# Mutating an antibody against an Amycolatopsis DUF3558 protein

The starting design was an antibody Fv, a pair of heavy and light variable domains, modelled against a DUF3558 domain-containing protein from Amycolatopsis. All structures and binding effects described here were computed, and none were measured.

Target sequence: MSALAAATVASLVACSGGGAADNNSSPSSSAPDASSSSADPSLKVPAPLPTQELLSDPCSALTDAQLADIGLAPPGKVSQGPPDLCGWSASTIPENRVNVGAVPQNKGGISDIYDQKAQQAYFQPVTVNGYPGVLAAADDLRSSGTCSLWVGITDQLAFTVVTMITTGQNKPKTCESAQKIGAAVVTHLKGAA

Starting design: VH: QVQLVQSGAEVKKPGASVKVSCKASGYTPTMVAYNWMRQAPGQGLEWMGWIFDLIDMTKYADKFQGRVTFTLDTSISTAYMELSRLRSDDTAVYYCARNSWLLPYFQYWGQGTLVTVSS VL: DVVMTQSPLSLPVTLGQPASISCRSSQSLVRGEGVSMLHWYLQKPGQSPQLLIYKASNRASGVPDRFSGSGSGTDFTLKISRVEAEDVGVYYCMQSLELSRTFGQGTKLEIK

Structure prediction before any mutation:
Amino acid sequence: MSALAAATVASLVACSGGGAADNNSSPSSSAPDASSSSADPSLKVPAPLPTQELLSDPCSALTDAQLADIGLAPPGKVSQGPPDLCGWSASTIPENRVNVGAVPQNKGGISDIYDQKAQQAYFQPVTVNGYPGVLAAADDLRSSGTCSLWVGITDQLAFTVVTMITTGQNKPKTCESAQKIGAAVVTHLKGAA
Amino acid sequence: QVQLVQSGAEVKKPGASVKVSCKASGYTPTMVAYNWMRQAPGQGLEWMGWIFDLIDMTKYADKFQGRVTFTLDTSISTAYMELSRLRSDDTAVYYCARNSWLLPYFQYWGQGTLVTVSS
Amino acid sequence: DVVMTQSPLSLPVTLGQPASISCRSSQSLVRGEGVSMLHWYLQKPGQSPQLLIYKASNRASGVPDRFSGSGSGTDFTLKISRVEAEDVGVYYCMQSLELSRTFGQGTKLEIK
């Protein structure tokens, strides 16, 4: 009864194609069928989180209390996309910055990020406050203090956290910081439910 | 259907600077990098570097370090490459191209800008 | 930097015949699960380059089936099963394993 897992469908049969389907346009699931399962149950969210606030204003991703706890200075500044992202600077080291926003272009949510696994310079699955996530980017900028985290919050929507920690003791902990911020975003979204 | 449209051809004297623009038509998504390449007459493609403006980071090829500066003005969806202290061997067609955060190859290319450096 | 070396640099081909272009890197381009970070571009006369093949073997959108890429690690091949007049141009391989991208020297394909 894995019919939906047969979104693959690759399988079967269907071979006509053979891999011609992959066009690389966006991180959509047009990726080649490497005999992988396209419907990994571990990527389903445990319960969908509310998305409307985050989609309409990425700066709502973290409350002022959370920003203070993390050491980020309000107000955030929106970089208009797509995707739209909110940026904050660290309170004591303004060169250190974080960007957060939902990525509705990835219609399969976190699964679309996983479909791009093979071309990432790093790809580390993580769990963020009970939700499926991954640290991943096509270029490895972690030694320069930049890390990106992707977190699924519905089966069709993920958000990203990009940290840029170029100065200070937390530079080697940029990915750790991204995960802490992602967990705070999930906590906020749970409370908004 | 992103199109990258570059500024027009330029003629410069040695020692001058040139600034080439690359405007994205339609949407300019966040989380992209703009890359600059050049191609001297009869020669191959040479990567000059990239800019990820979202994170204020640039990478320049060693050969151009100290002479090239990349900037991005997101309000008008335009990337810039400025090359200073021009020499005659900087005569080339300069291209911009774009990749996204998760896709490391160049899907979209500008039409190229000829820069001629002559006395 | 990763050095990319193409051969041949000039490739005259009779219309309708196959063509093959080699690209070699100074170090392995394999990442993670065996995927090679090697891409091919075609620059037709008077045009900017366009993506042809990505990740060694995947055709970009709109690229005809007569183009195929193969290879892994350090040795890669682009093949055209039946050359057509529109295939004239310069073919470049490029690596994206490292932050600093590098291109091969280019292979100029001409109809003889």
């Amino acid at each position: 009864m894995s019919a939906l897992a047969a979104a693959t469908v690759a399988s079967l049969v269907a071979c006509s194609g053979g891999g011609a389907a992959d066009n690389n346009s966006s991180p959509s699931s047009s990726a080649p069928d490497a005999s992988s399962s396209s419907a990994d149950p571990s990527l389903k969210v445990p319960a969908p989180l509310p998305t409307q606030e985050l989609l309409s204003d990425p700066c709502s991703a973290l409350t002022d209390a959370q920003l203070a706890d993390i050491g980020l200075a309000p107000p955030g500044k929106v970089s208009q996309g797509p995707p739209d992202l909110c940026g904050w600077s660290a309170s004591t080291i303004p060169e250190n910055r974080v960007n957060v926003g939902a990525v509705p272009q990835n219609k399969g949510g976190i699964s679309d990020i996983y479909d791009q696994k093979a071309q990432q310079a790093y790809f580390q699955p993580v769990t963020v406050n009970g939700y499926p996530g991954v640290l991943a980017a096509a270029d490895d900028l972690r030694s320069s203090g930049t890390c990106s985290l992707w977190v699924g919050i519905t089966d069709q929507l993920a958000f990203t956290v990009v940290t840029m920690i170029t100065t200070g003791q937390n530079k080697p902990k940029t990915c750790e910081s991204a995960q802490k911020i992602g967990a705070a975003v999930v906590t906020h979204l749970k409370g908004a439910a | 259907q992103v199109q990258l449209v570059q500024s027009g051809a330029e003629v410069k004297k040695p020692g001058a600077s040139v600034k080439v623009s690359c405007k994205a038509s339609g949407y300019t998504p966040t989380m992209v990098a703009y890359n600059w390449m050049r191609q001297a007459p009869g020669q191959g493609l040479e990567w000059m570097g990239w800019i990820f403006d979202l994170i204020d980071m640039t990478k320049y090829a060693d050969k151009f370090q100290g002479r090239v500066t990349f900037t991005l003005d997101t309000s008008i969806s335009t990337a810039y490459m400025e090359l200073s202290r021009l020499r005659s061997d900087d005569t080339a067609v300069y291209y911009c191209a774009r990749n996204s955060w998760l896709l490391p190859y160049f899907q979209y290319w500008g039409q190229g800008t000829l820069v001629t450096v002559s006395s | 930097d990763v050095v990319m070396t193409q051969s041949p640099l000039s490739l005259p081909v009779t219309l309708g015949q196959p063509a093959s272009i080699s690209c070699r890197s100074s170090q392995s381009l394999v990442r993670g699960e065996g995927v090679s970070m090697l891409h091919w571009y075609l620059q037709k006369p008077g045009q900017s380059p366009q993506l042809l093949i990505y990740k060694a073997s995947n055709r970009a959108s709109g690229v005809p089936d007569r183009f195929s890429g193969s290879g892994s690690g350090t040795d890669f091949t682009l093949k055209i099963s039946r050359v057509e007049a529109e295939d004239v141009g310069v073919y470049y391989c490029m690596q994206s394993l490292e932050l600093s991208r590098t291109f091969g020297q280019g292979t100029k394909l001409e109809i003889k």

Binder residues carry H: or L: for the heavy or light chain, and target residues have no prefix. Numbering is sequential along each chain.

The third heavy-chain binding loop, CDR-H3, set H:Trp101 against Ala137, Thr146, Ser148 and Val162, and H:Leu102 against Ile113, Gln120 and Trp150. CDR-H1 lay along the stretch from Ser79 to Leu85, while CDR-H2 reached Leu85, Leu141 and Met164. The light chain covered Lys117 to Ala121 and formed salt bridges with Lys117 and Asp139.

Each variant was made from the running best and compared with it.

## 1. H:W101V + H:L103D + L:R31H

These mutations left the antibody a much weaker predicted binder. H:Trp101 had hydrogen-bonded to Ser148, H:Leu103 had rested on Gln119, and L:Arg31 had bonded to the backbone of Gln119 and Ala138. The variant could not be placed reliably, so its contacts were unknown and no single mutation could be blamed.

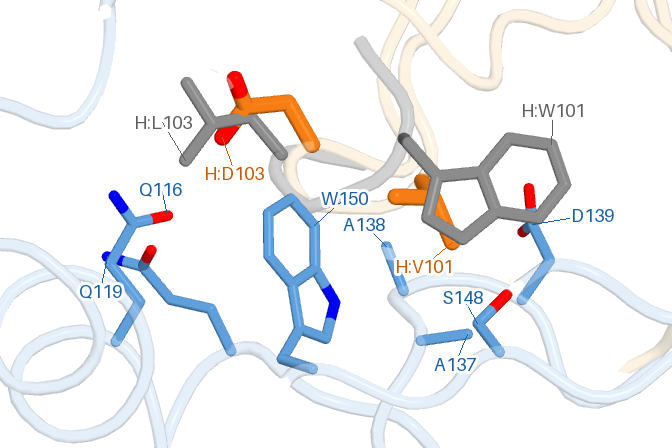
H:W101V and H:L103D near Gln119, Ala138 and Ser148, with old side chains gray, new ones orange and target residues blue. Here and below, any dashes link polar atoms that lie close in one sampled model; the text goes by what most predictions agree on, which may be fewer bonds.

## 2. L:R31Q + L:E33Q + L:M37N

The modelled interface after these mutations was far less stable. L:Gln31 lost the arginine's backbone hydrogen bonds, neutral L:Gln33 gave up the salt bridge to Lys117, and L:Asn37 lost contact with Gln119. The antibody shifted and CDR-H1 shed contacts too, suggesting that this light-chain loop helped position the whole binder.

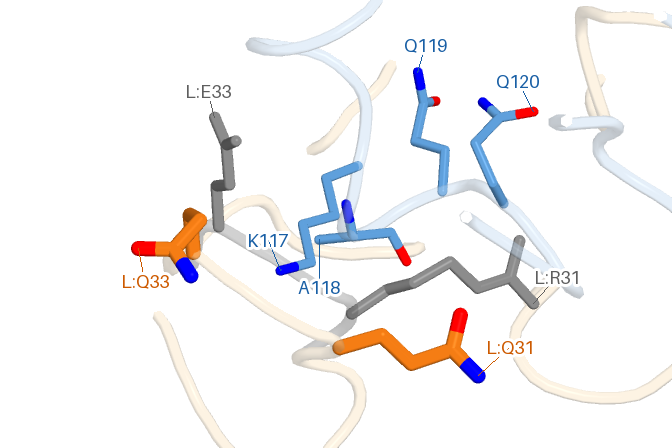
L:R31Q and L:E33Q beside Lys117 to Gln120, with the old binder laid onto the new pose.

## 3. H:L103H + L:R31I + L:Y54N

Relative to the running best, this combination greatly weakened the predicted association. No dependable pose emerged. Isoleucine cannot make the side-chain hydrogen bonds of L:Arg31, which may have mattered, but so may replacing H:Leu103 on Gln119 or the framework residue L:Tyr54, which had no lasting target contact.

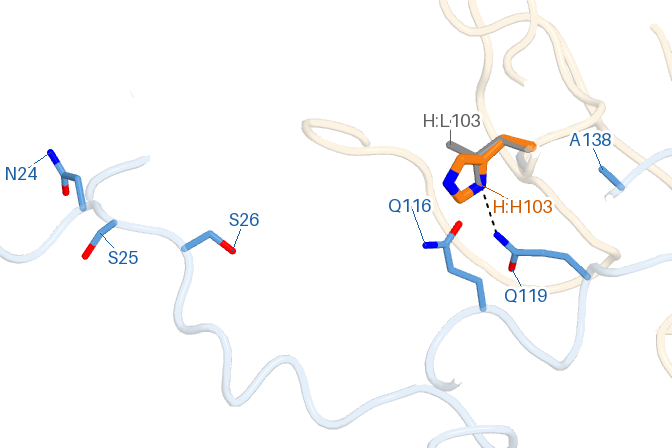
H:L103H with Gln116, Gln119 and Ala138.

## 4. H:L102F

Given H:L102F, binding was expected to be greatly diminished. Leucine had fitted among Ile113, Gln120 and Trp150, whereas the variant found no convincing placement. Phenylalanine is also hydrophobic, so its larger, flat ring was probably the wrong shape for this space.

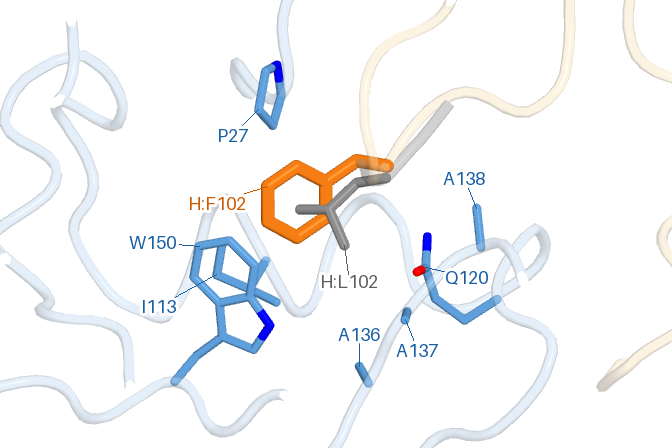
H:L102F laid onto the earlier pose, near Ile113, Gln120 and Trp150.

## 5. H:T30I + H:A33L + H:M57L

For this trio, the prediction was improved binding, and it became the running best. H:Ile30 traded threonine's hydrogen bond to the Pro83 backbone for broader packing that added Gln80, Pro83 and Leu85. H:Leu33 only grazed Asp139, and H:Leu57 touched Leu141 more lightly than methionine had. As the pose shifted, H:Trp101 gained Leu141 and lost Val162. The extra nonpolar packing may have helped, although no mutation was tested alone.

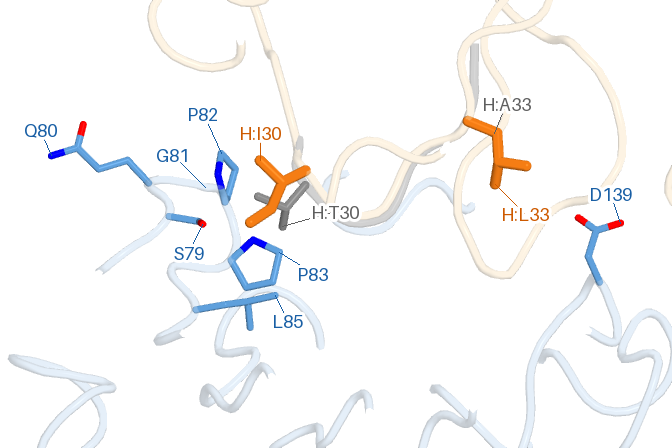
H:T30I and H:A33L with Ser79 to Pro83, Leu85 and Asp139.

## 6. H:L54S + H:L102H + L:R31S

These changes made for a far weaker binder in the prediction, with no trustworthy pose. H:Leu54 had lain against Leu85, Asn99 and Val162, and H:Leu102 against a patch including Ala137 and Trp150. Making both polar while shortening L:Arg31 plausibly removed too much packing and hydrogen bonding at once.

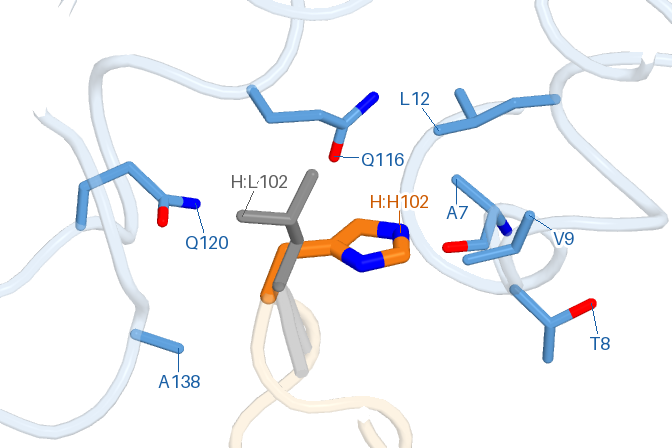
H:L102H laid onto the earlier pose, near Gln116, Gln120 and Ala138.

## 7. H:Y105W

The interface after H:Y105W was predicted to be more stable, and the mutation was carried forward. Tyrosine had only brushed Gln119, while tryptophan settled against it in an adjusted pose. The broader ring probably bridged a gap to this target loop.

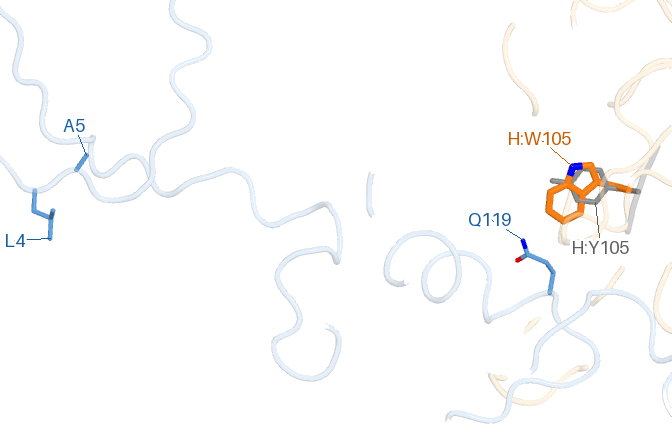
H:Y105W with Gln119, Leu4 and Ala5.

## 8. L:R31N

Compared with the running best, L:R31N sharply weakened the computed association. Arginine had bonded to the backbone of Gln119 and Ala138 while leaning on Gln120 and Ala121. Asparagine managed only a hydrogen bond to the Gln120 backbone, and the pose moved. It was probably too short to link the two target segments.

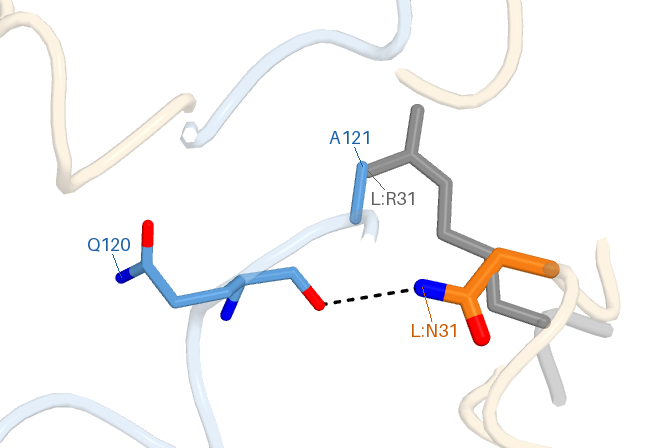
L:R31N beside Gln120 and Ala121, with the old binder laid onto the new pose.

## 9. H:W101K

With H:W101K, expected binding was much diminished. Tryptophan had covered Ala137, Leu141, Thr146 and Ser148 and hydrogen-bonded to that serine. The variant had no reliable pose, but a flexible, charged lysine would likely be a poor substitute for a broad ring on this uncharged patch.

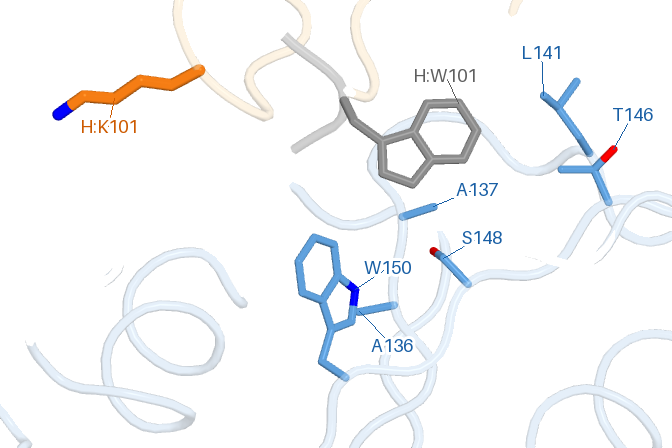
H:W101K laid onto the earlier pose, among Ala137, Leu141, Thr146 and Ser148.

## 10. H:T28N + H:I30T + H:W105Y

The computed verdict on this set was weaker binding than the running best. H:Asn28, like the threonine before it, only skimmed the target. The other mutations reversed earlier changes: H:Thr30 regained its hydrogen bond but lost packing against Pro83 and Leu85, and H:Tyr105 let go of Gln119. The restored bond apparently could not offset the lost packing.

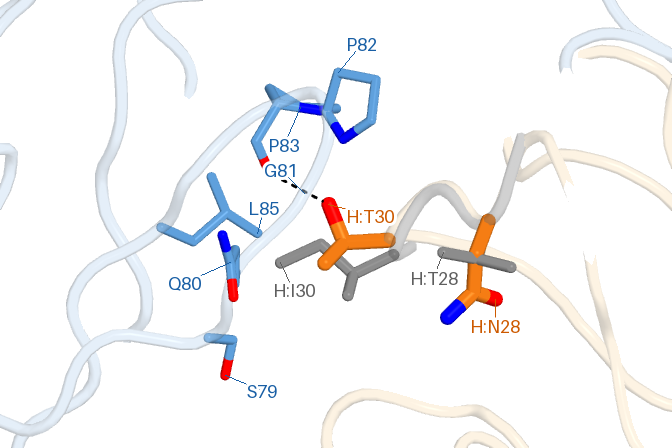
H:I30T and H:T28N along Ser79 to Pro83 and Leu85, with the old binder laid onto the new pose.

## 11. H:L102T

H:L102T left the antibody a weaker predicted binder. Threonine kept the backbone hydrogen bond to Gln120 and added a bond to Gln116, but lost leucine's packing against Ile113, Gln120 and Trp150. Together with the phenylalanine result, this suggested a site suited to a medium-sized hydrophobic side chain.

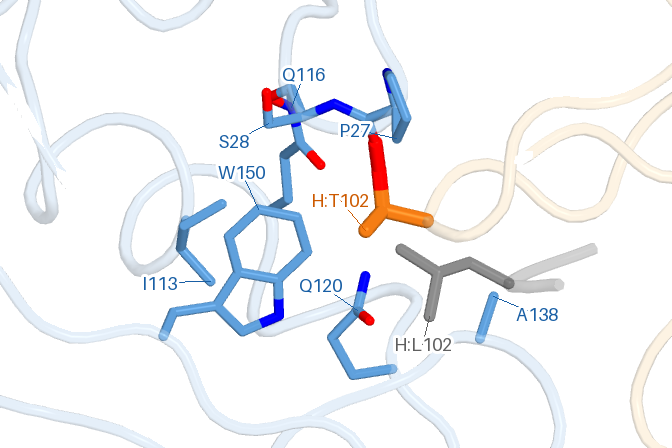
H:L102T with Ile113, Gln116, Gln120 and Trp150.

## 12. L:R31K

After L:R31K, the modelled interface was much less stable. Lysine retained only the contact with Ala121, and the heavy chain's contacts rearranged as the pose shifted. Positive charge alone seemed insufficient, probably because arginine's forked guanidinium group can donate hydrogen bonds across a wider span.

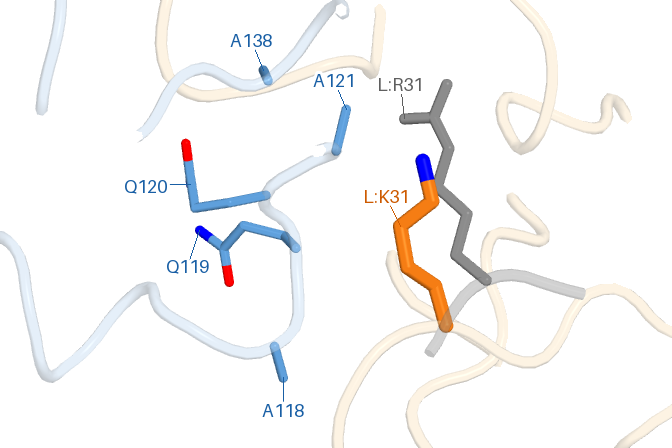
L:R31K with Ala118 to Ala121 and Ala138.

## 13. H:P29M + H:L33H + H:W50M

Relative to the running best, these mutations weakened the predicted association. H:Met29 and H:His33 stayed as marginal as their predecessors, while H:Met50 lost tryptophan's contact with Leu141. In the shifted pose, H:Trp101 also left Leu141, and H:Ile30 lost its backbone bond to Pro82. These losses may have outweighed new packing elsewhere.

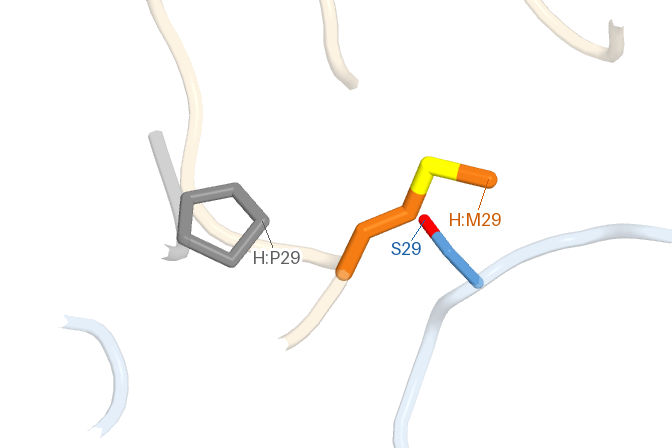
H:P29M near target Ser29, with the old binder laid onto the new pose.

## 14. H:L54Q

Given H:L54Q, binding was expected to improve, and this variant became the running best. Leucine had rested against Leu85, Asn99 and Val162. Glutamine kept Leu85 and hydrogen-bonded to the Ser79 side chain and the backbone of Ser79 and Pro83, plausibly satisfying polar groups that leucine could not. CDR-H1 also resettled: H:Met31 gained a backbone bond to Pro82, and H:Ile30 moved onto Gln105.

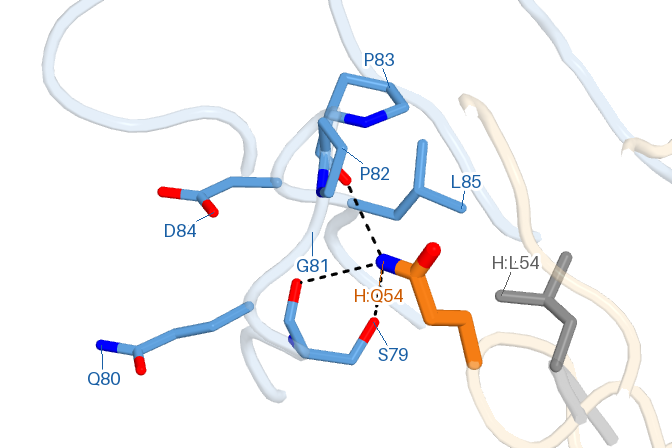
H:L54Q beside Ser79 to Leu85.

## 15. H:K59N

For H:K59N, predicted binding was about unchanged, so the running best kept its lysine. Asparagine lost that residue's contact with Leu141, and the pose shifted. The contact apparently contributed little.

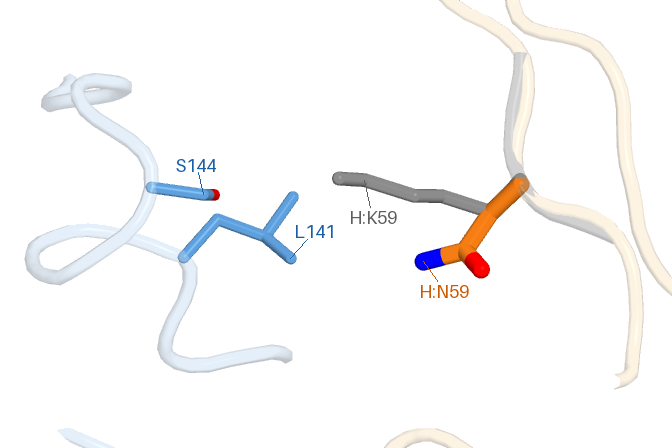
H:K59N with Leu141 and Ser144.

## 16. H:M31G

H:M31G produced a far weaker predicted binder. Methionine had nestled against Pro83, Trp150 and Thr160, but glycine kept neither that packing nor the backbone bond to Pro82. H:Gln54 also lost its bond to the Ser79 backbone as the antibody moved. Removing the side chain probably left a gap and loosened the loop.

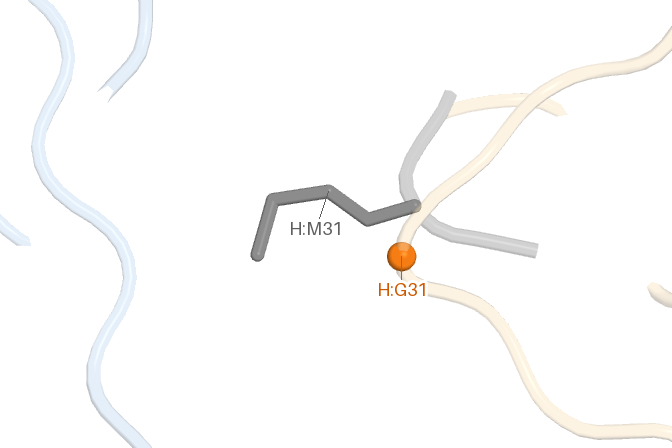
H:M31G, with the old binder laid onto the new pose.

## The final design

Variant 14 was the best overall, carrying H:T30I + H:A33L + H:L54Q + H:M57L + H:Y105W. Its predicted binding was far better than the starting design's, and its interface was modelled with confidence.

Final design: VH: QVQLVQSGAEVKKPGASVKVSCKASGYTPIMVLYNWMRQAPGQGLEWMGWIFDQIDLTKYADKFQGRVTFTLDTSISTAYMELSRLRSDDTAVYYCARNSWLLPWFQYWGQGTLVTVSS VL: DVVMTQSPLSLPVTLGQPASISCRSSQSLVRGEGVSMLHWYLQKPGQSPQLLIYKASNRASGVPDRFSGSGSGTDFTLKISRVEAEDVGVYYCMQSLELSRTFGQGTKLEIK

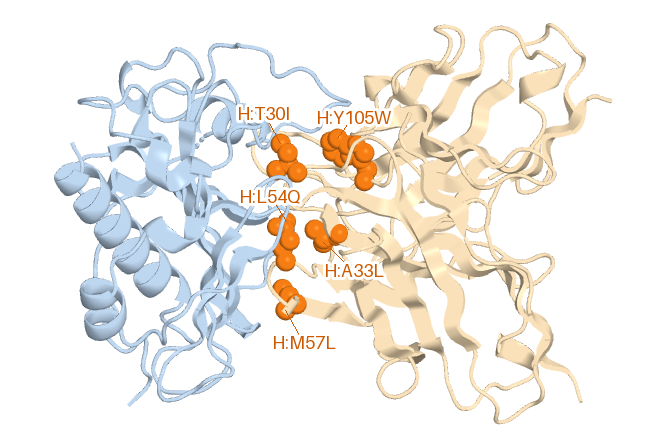
The final complex, with the target pale blue, the binder pale orange and side chains that differ from the start as orange spheres.

## What this target wants from a binder

The predictions favored four anchors, each supported by a single-mutation variant. These were arginine at L:31 to link the Gln119 and Ala138 backbones, tryptophan at H:101 to cover the surface around Ser148, leucine at H:102 to fit against Ile113 and Trp150, and methionine at H:31 to reach Pro83, Trp150 and Thr160.

Around them, the predictions favored a broad aromatic ring at H:105 against Gln119 and a hydrogen-bonding glutamine at H:54 beside Ser79. Isoleucine at H:30 was supported only in combination with other mutations, while H:59 tolerated asparagine.

The changes to avoid, by the same predictions, were replacing L:Arg31 even with lysine, exchanging the H:Trp101 ring for a charged chain, making H:Leu102 bulkier or polar, and stripping away the H:Met31 side chain.